Side-chain chemistry in a minibinder for recombination endonuclease VII

How does a small helical protein hold on to a surface crowded with lysine and arginine? That is the problem posed by this site on recombination endonuclease VII, where positive charges lie among aromatic rings, leucines and small polar groups. Each binder side chain has to trade its contact with water for a place on that mixed surface. All the structures and outcomes here come from computational models, and none has been checked by experiment.

The target sequence: MTNVSRKKSSEVGDKDTKVCRLCGVEKPISEFYFRKDSGHYRSECKECLRKLSSFKKTGWTPEDYEEAYIKQDGKCAICGCKLNSSRYTRFAGDHDHRTGKLRGLLCTNCNTALGLFKDSIERLEMAKRYLIEHSSV

The starting binder, 65 residues long: MTKKEIAKKMWELFLKYGMESFEELEEKMEEEIENFSEEQFEFFLELMAYLFNDPYSFMDILYNQ

Folding the sequences together gives this model.
């Protein structure tokens, strides 16, 4: 029996695996969080734990997500990019922070950009004007 | 670590290392995550859900909006 409970995720070899209790898929041990107090890796994979928490916190149901995804032709509603990132398997579920109304699916960059601009149409308009003023085209 | 300290560290690492590698963020916090109490771990997962799926809302939590 290997002593996988003593290895950090960065030190785990390709042979060390664990079956996720939630999805039943065998995955590299690096896909599980380690607990020092027990000396064991958690039984739920990182992906499943992220999905469970995401579902509870975002206000987007799987049905809302699927419906929007189809409507947007699998693309970010702002920039039009498709999911092709290895670090993300889903778009962000965006909502109007003033009203709580669901808006659409955005890539992480576009969602974060709206947040940095405080969801402000005025700030976005000023940013657009700034770029036009300083454009070499 | 307090809940606010966890959120602040996650955001600082997210910005410093970009939005391209949550795995790298988790690696940078590996020691903290391994030592979290169950309450801290559940809060961490909640913040990861925001960071992964709704970074705008994460910023609202962090900046006390």
């Amino acid at each position: 029996m290997t002593n996988v409970s003593r290895k950090k995720s960065s030190e785990v070899g390709d042979k060390d695996t664990k079956v996720c209790r939630l999805c039943g898929v065998e995955k590299p041990i690096s896909e599980f969080y380690f607990r020092k107090d027990s000396g064991h890796y958690r039984s739920e994979c990182k992906e499943c734990l992220r999905k469970l928490s995401s579902f509870k916190k975002t206000g987007w149901t799987p049905e809302d997500y699927e419906e929007a995804y189809i409507k947007q032709d699998g693309k970010c509603a702002i920039c039009g990019c498709k999911l092709n990132s290895s670090r993300y398997t889903r778009f962000a579920g965006d909502h109007d922070h003033r009203t709580g109304k669901l808006r659409g699916l955005l890539c992480t960059n576009c969602n974060t950009a709206l947040g940095l601009f405080k969801d402000s149409i005025e700030r976005l308009e000023m940013a657009k004007r700034y770029l036009i003023e300083h454009s070499s085209v | 670590m307090t809940k606010k300290e966890i959120a602040k560290k996650m955001w600082e690492l997210f910005l410093k290392y970009g939005m391209e590698s949550f795995e790298e963020l988790e690696e940078k916090m590996e020691e903290e995550i391994e030592n979290f109490s169950e309450e801290q771990f559940e809060f961490f997962l909640e913040l990861m859900a925001y960071l992964f799926n709704d970074p705008y809302s994460f910023m609202d939590i962090l900046y006390n909006q």

Every change is in the binder. Each mutant is made from the best design so far and compared with it, beginning with the starting sequence.

1. What happens when E20I puts a branched hydrocarbon in the loop between the binder's first and second helices? Predicted binding is essentially unchanged. The glutamate rests against target R87, whereas the isoleucine hydrogen-bonds through its backbone to target Y88. Binder M19 also meets Y88, and binder E24 forms a salt bridge with R87, so the neighbours may make up for what is lost. The starting design stays.

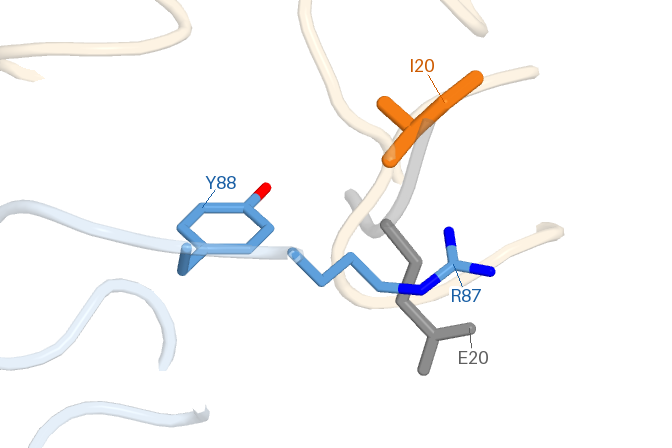
E20I beside target R87 and Y88, with the old side chain gray, the new one orange and the target's residues blue. Dashes in these pictures mark polar contacts in a single prediction; the text goes by what most predictions agree on, which may be fewer bonds.

2. How does E38W, which exchanges an acid in helix 3 for a bulky ring, fare? Computed binding goes down. The glutamate forms salt bridges with target R35 and R42, while the tryptophan mutant cannot be placed reliably on the target. A neutral ring cannot balance those arginines as a carboxylate does, which probably accounts for the loss.

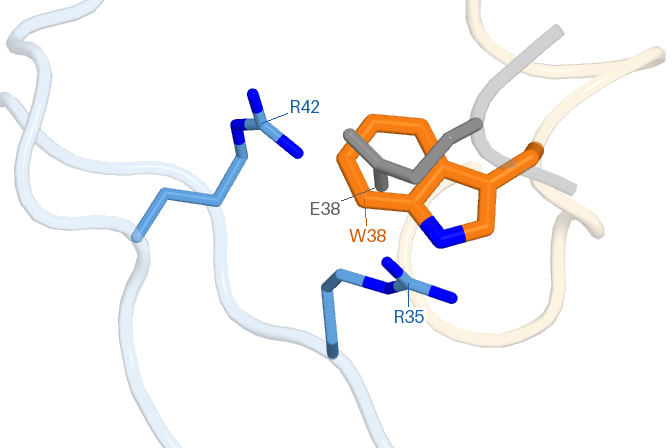
E38W with target R35 and R42.

3. What about F22E, from a ring to an acid in helix 2? Predicted binding is improved, and this becomes the best design so far. The phenylalanine lies against target Y88; the glutamate lies against target R50, whose positive charge plausibly suits it. Elsewhere, binder W11 reaches target L116 and binder F14 reaches target T112, while the salt bridge from binder E26 to target K46 is among the contacts lost. The benefit may therefore involve a wider adjustment of the fit.

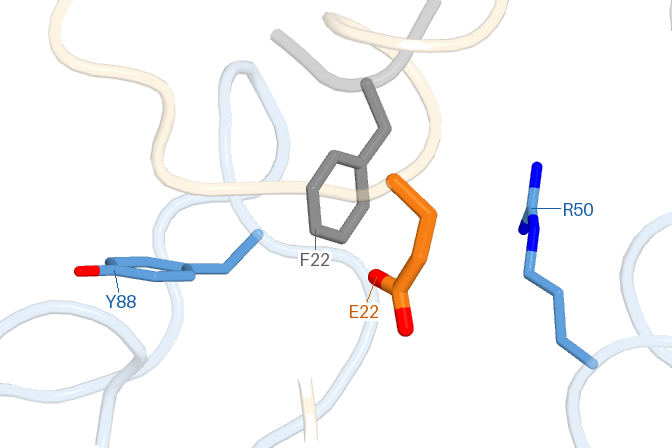
F22E with target R50 and Y88.

4. What does Y56P do near the start of helix 4? Predicted affinity falls steeply. The tyrosine sits against target H97 and K118, and with proline the model finds no dependable arrangement of the complex. Proline has neither the reach of tyrosine nor a backbone amide hydrogen, and either difference could matter.

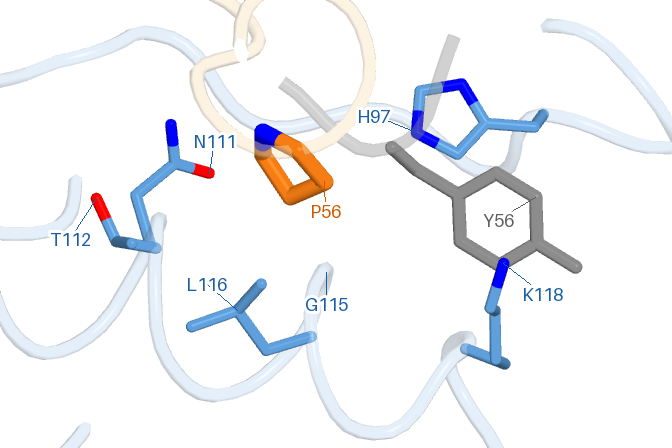
Y56P among target H97, N111, T112, G115, L116 and K118.

5. Suppose L45S puts a small polar side chain in the middle of helix 3: what follows? The change is computed to be strongly unfavorable. Leucine nestles against target Y33 and L49, whereas serine only grazes target S53. The likely cost is the loss of hydrocarbon covering a nonpolar patch, a job for which a short, hydroxyl-bearing side chain is poorly suited.

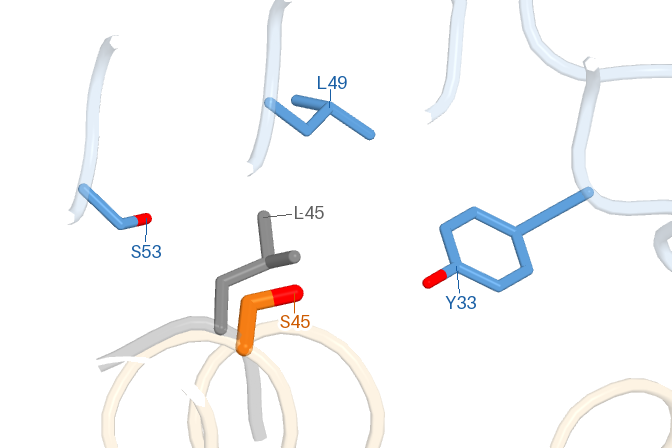
L45S with target Y33, L49 and S53.

6. How does the loop before helix 2 respond to S21Y? Computed binding drops sharply. The serine makes only glancing contact with target R87 and T108, and the tyrosine mutant has no trustworthy placement. Perhaps the ring crowds the loop, or perhaps serine helps to start the following helix, as it often does in proteins. The contacts cannot decide between these ideas.

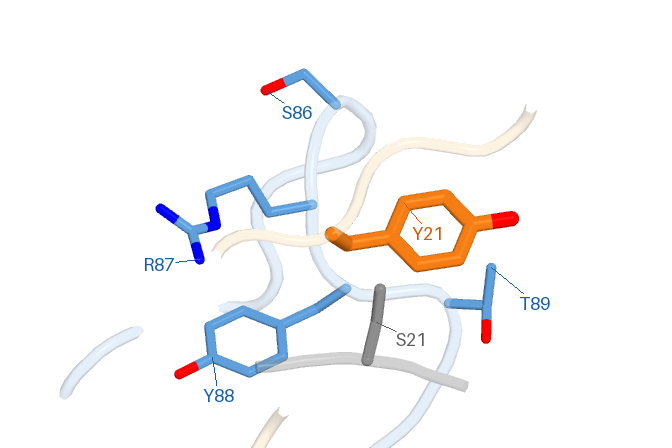
S21Y laid onto the earlier design's pose, with target S86, R87, Y88 and T89.

7. What is the effect of L45V, which shortens this helix 3 side chain but keeps it nonpolar? Predicted binding is reduced, though less than with serine. Valine still meets target L49, and its backbone hydrogen-bonds to target S53, but it lacks leucine's contact with target Y33. A new salt bridge from binder E22 to target R50 does not rescue the mutant. The order of leucine, valine and serine suggests that both nonpolar character and length count here.

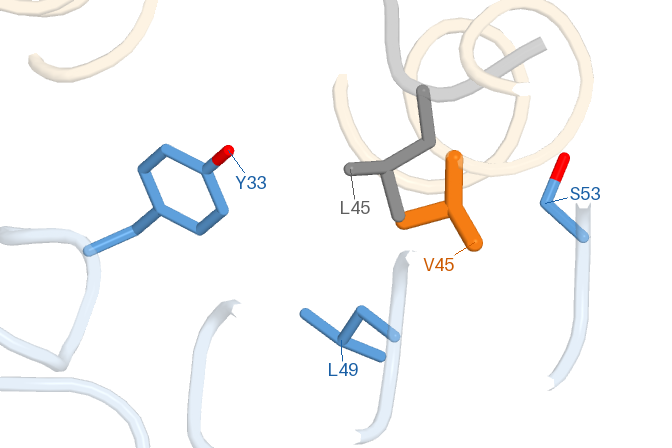
L45V with target Y33, L49 and S53.

8. What comes of Y56F, which removes the hydroxyl from the helix 4 tyrosine? It is heavily disfavored by the calculation. Phenylalanine meets target H97 and K118 just as tyrosine does, so the local contacts do not explain the result. Farther away, binder E22 and E23 lose touch with target R50, while binder E30 gains a salt bridge with target R6. The hydroxyl may influence how the whole binder sits.

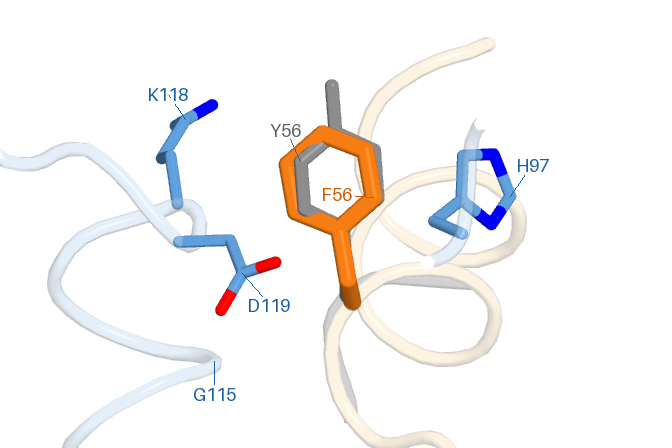
Y56F with target H97, G115, K118 and D119.

9. And P55M, one position earlier at the start of helix 4? Predicted affinity rises, making F22E+P55M the best design so far. Methionine keeps proline's contacts with target N111 and T112 and extends to target G115. Glycine leaves a shallow space on a helix surface, which a flexible nonpolar chain may fill well. The binder's first loop shifts too, with backbone hydrogen bonds from G18 to target Y88 and from E20 to target R87, the latter replacing one to target T108.

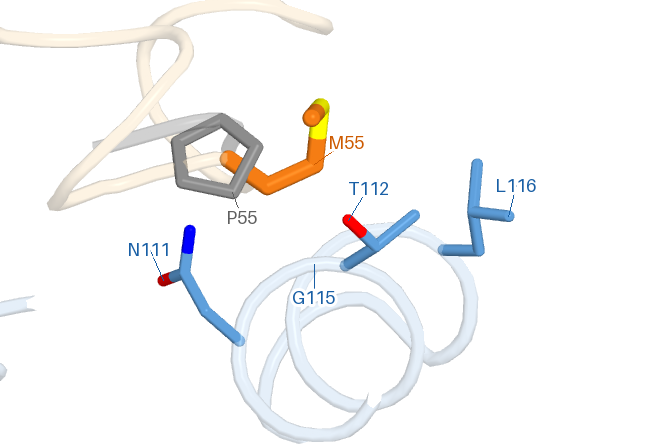
P55M with target N111, T112, G115 and L116.

10. What does the loop change E20I do in this new setting? Predicted binding is greatly reduced. Here the glutamate's backbone hydrogen-bonds to target R87, and the isoleucine mutant yields no convincing bound structure. The same change is neutral in the starting design, so its cost depends on the rest of the sequence. Possibly the repositioned loop has less tolerance for a branched, uncharged residue.

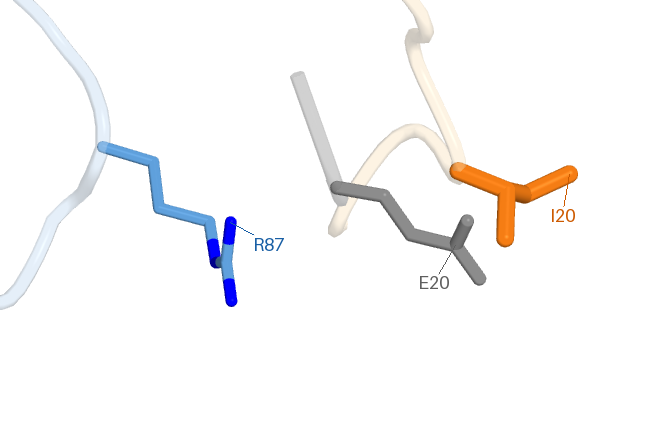
E20I laid onto the earlier design's pose, with target R87.

11. How does Y56P fare with methionine now beside it in helix 4? Computed binding goes down. Tyrosine lies against target H97, K118 and D119; proline keeps D119 but exchanges the others for target L114 and G115. The binder's first loop also gives up its backbone hydrogen bonds to target R87 and Y88. Proline loses in both settings, plausibly because its compact ring cannot cover the surface that tyrosine spans.

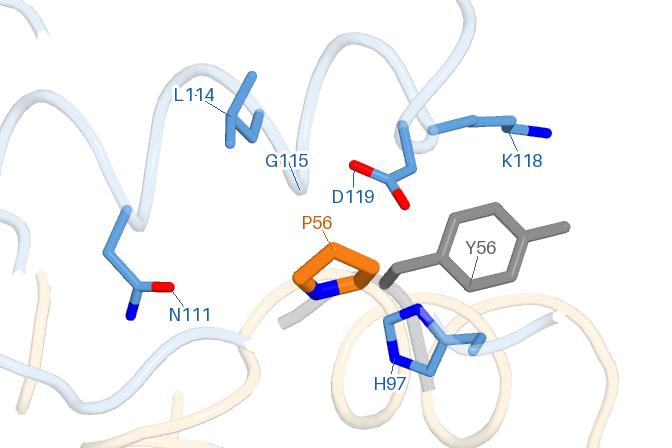
Y56P among target H97, N111, L114, G115, K118 and D119.

12. What if L25Y brings an aromatic ring into helix 2? The calculation disfavors it. Leucine brushes target Y88, while tyrosine finds no lasting partner on the target. Binder E22 loses its hydrogen bonding to target T89, although binder E26 gains a salt bridge with target R50. The larger ring may act indirectly, by moving its neighbours.

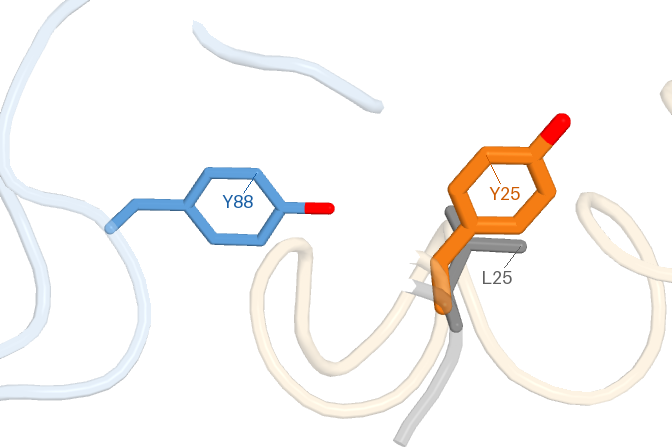
L25Y with target Y88.

13. Where does L51W, late in helix 3, leave the design? Predicted affinity falls a long way. Leucine only skims target N111, and the tryptophan makes a backbone hydrogen bond to it. However, binder F14 leaves target T108, and the backbone bonds from the binder's first loop to target R87 and Y88 disappear. Accommodating the ring seems to cost more elsewhere than it gains locally.

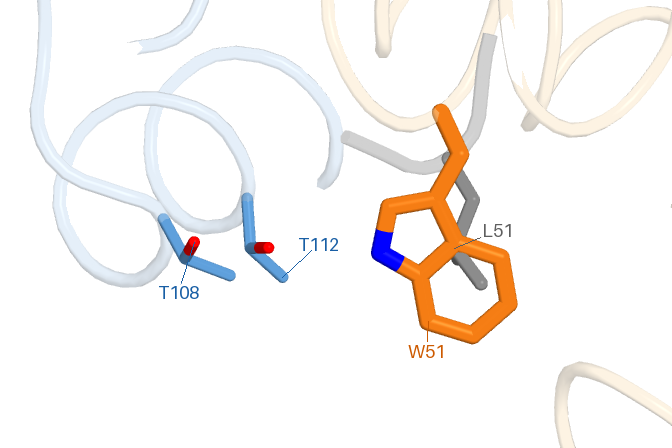
L51W with target T108 and T112.

14. What happens when F41D trades a helix 3 ring for a short acid? The change is computed to be unfavorable. Phenylalanine fits against target Y33, R42 and L49, whereas aspartate scarcely reaches target R35 and R42. Binder E34 also loses its backbone hydrogen bond with target K36. Even near arginines, a negative charge apparently cannot replace a broad, well-seated ring.

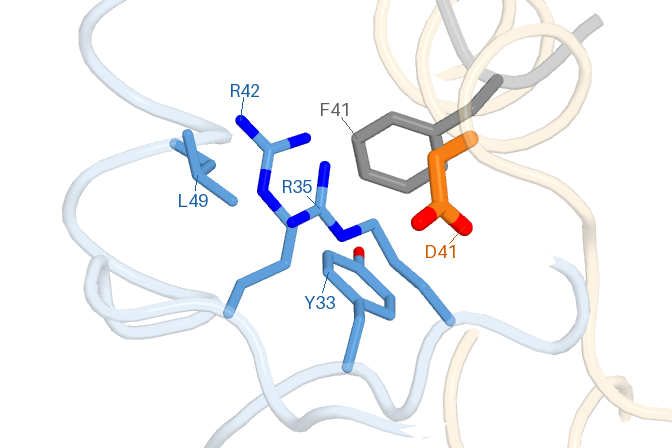
F41D with target Y33, R35, R42 and L49.

15. How does the start of helix 4 take M55W? Computed binding goes down markedly. Tryptophan touches the same target residues as methionine, N111, T112 and G115, so its partners alone give no explanation. Binder Y56 loses contact with target D119, and binder E20 loses its backbone bond to target R87. A rigid, wide ring may displace its surroundings where a slender methionine can adapt.

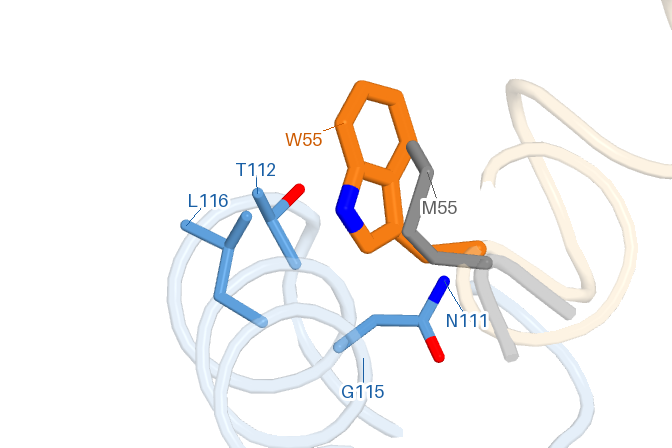
M55W with target N111, T112, G115 and L116.

16. What results from E27D, which shortens an acid in helix 2 by one carbon? Predicted binding stays about level, and the change is not kept. Either acid forms a salt bridge with target R6, suggesting that this pairing tolerates a difference in reach. The backbone bond from binder E20 to target R87 vanishes here too, a reason not to blame other losses on that bond alone.

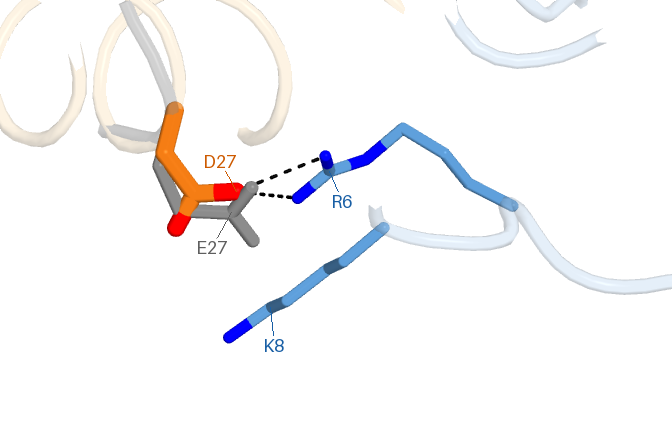
E27D with target R6 and K8.

17. What does F41Y do by adding a hydroxyl to the helix 3 ring? Predicted affinity is about the same, so phenylalanine stays. Tyrosine retains the contacts with target Y33 and R42, though not with target L49. Binder E22 and E23 settle against target R50 as the first loop loses backbone bonds to target R87 and Y88. Set beside the aspartate result, this points to the aromatic ring as the useful feature.

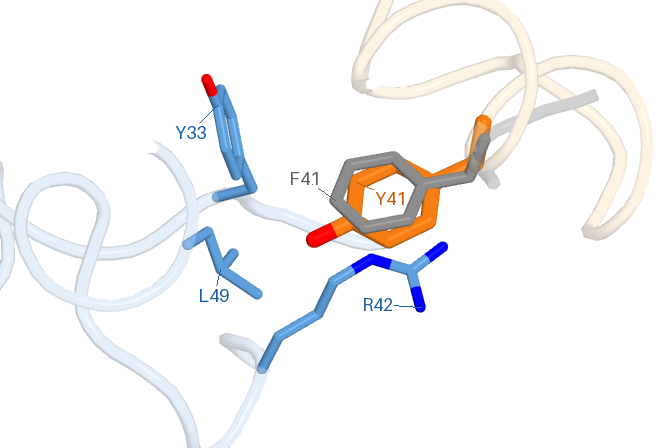
F41Y with target Y33, R42 and L49.

18. What follows when M48Q places a polar amide in helix 3? It is favored by the calculation and is kept. Methionine has no consistent contact with the target, while glutamine lightly touches target Y33 and R50. The binder's first loop rearranges: its G18 backbone bond moves from target Y88 to R87, and binder E20 exchanges its backbone bond to R87 for a salt bridge. An amide may suit the polar surroundings of R50, but such faint contact explains the gain only partly.

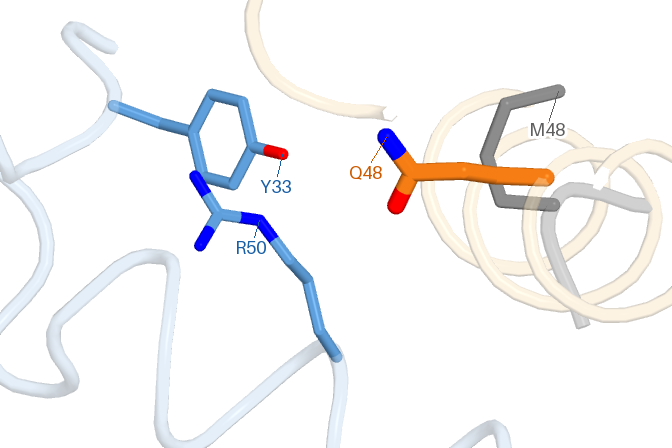
M48Q with target Y33 and R50.

The best design overall is F22E+P55M+M48Q. Its predicted binding is greatly improved over the start, and its interface is modelled with confidence.

Its sequence: MTKKEIAKKMWELFLKYGMESEEELEEKMEEEIENFSEEQFEFFLELQAYLFNDMYSFMDILYNQ

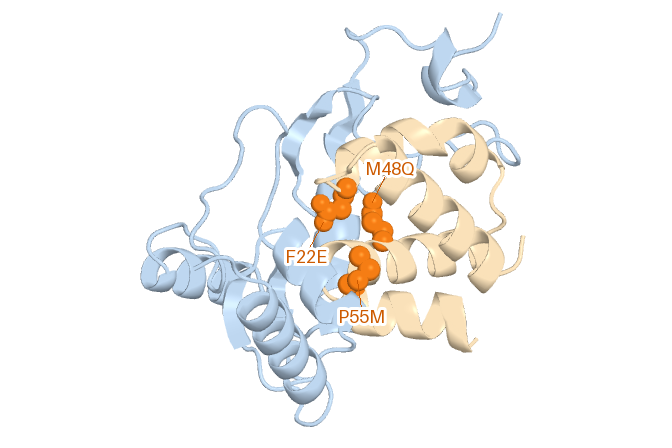
The whole final complex, with the target pale blue, the binder pale orange and the side chains that differ from the start as orange spheres.

So what does this target want from a binder? The predictions favor acids placed within reach of its basic residues. In the final model, binder E38 pairs with target R35 and R42, binder E20 with target R87, and binder E22 lies against target R50 while pairing with target R90. Binder E23, E24, E26 and E46 add further salt bridges, although no mutant tests them directly. At binder position 27, either acid serves.

Among those charges, the calculations favor closely fitted nonpolar and aromatic side chains. On helix 3, that means phenylalanine or tyrosine at 41 and leucine at 45, facing the patch around target Y33 and L49, with glutamine preferred to methionine at 48 on its edge. On helix 4, it means a flexible methionine at 55 along target N111, T112 and G115, and tyrosine at 56, hydroxyl included, against target H97, K118 and D119.

The predictions argue against large rings at binder positions 21, 25, 38, 51 and 55, shorter side chains at 45, aspartate at 41, and proline or phenylalanine at 56. They also argue against isoleucine at 20 once F22E+P55M is in place, so a change that looks harmless in one design needs to be judged again in the next.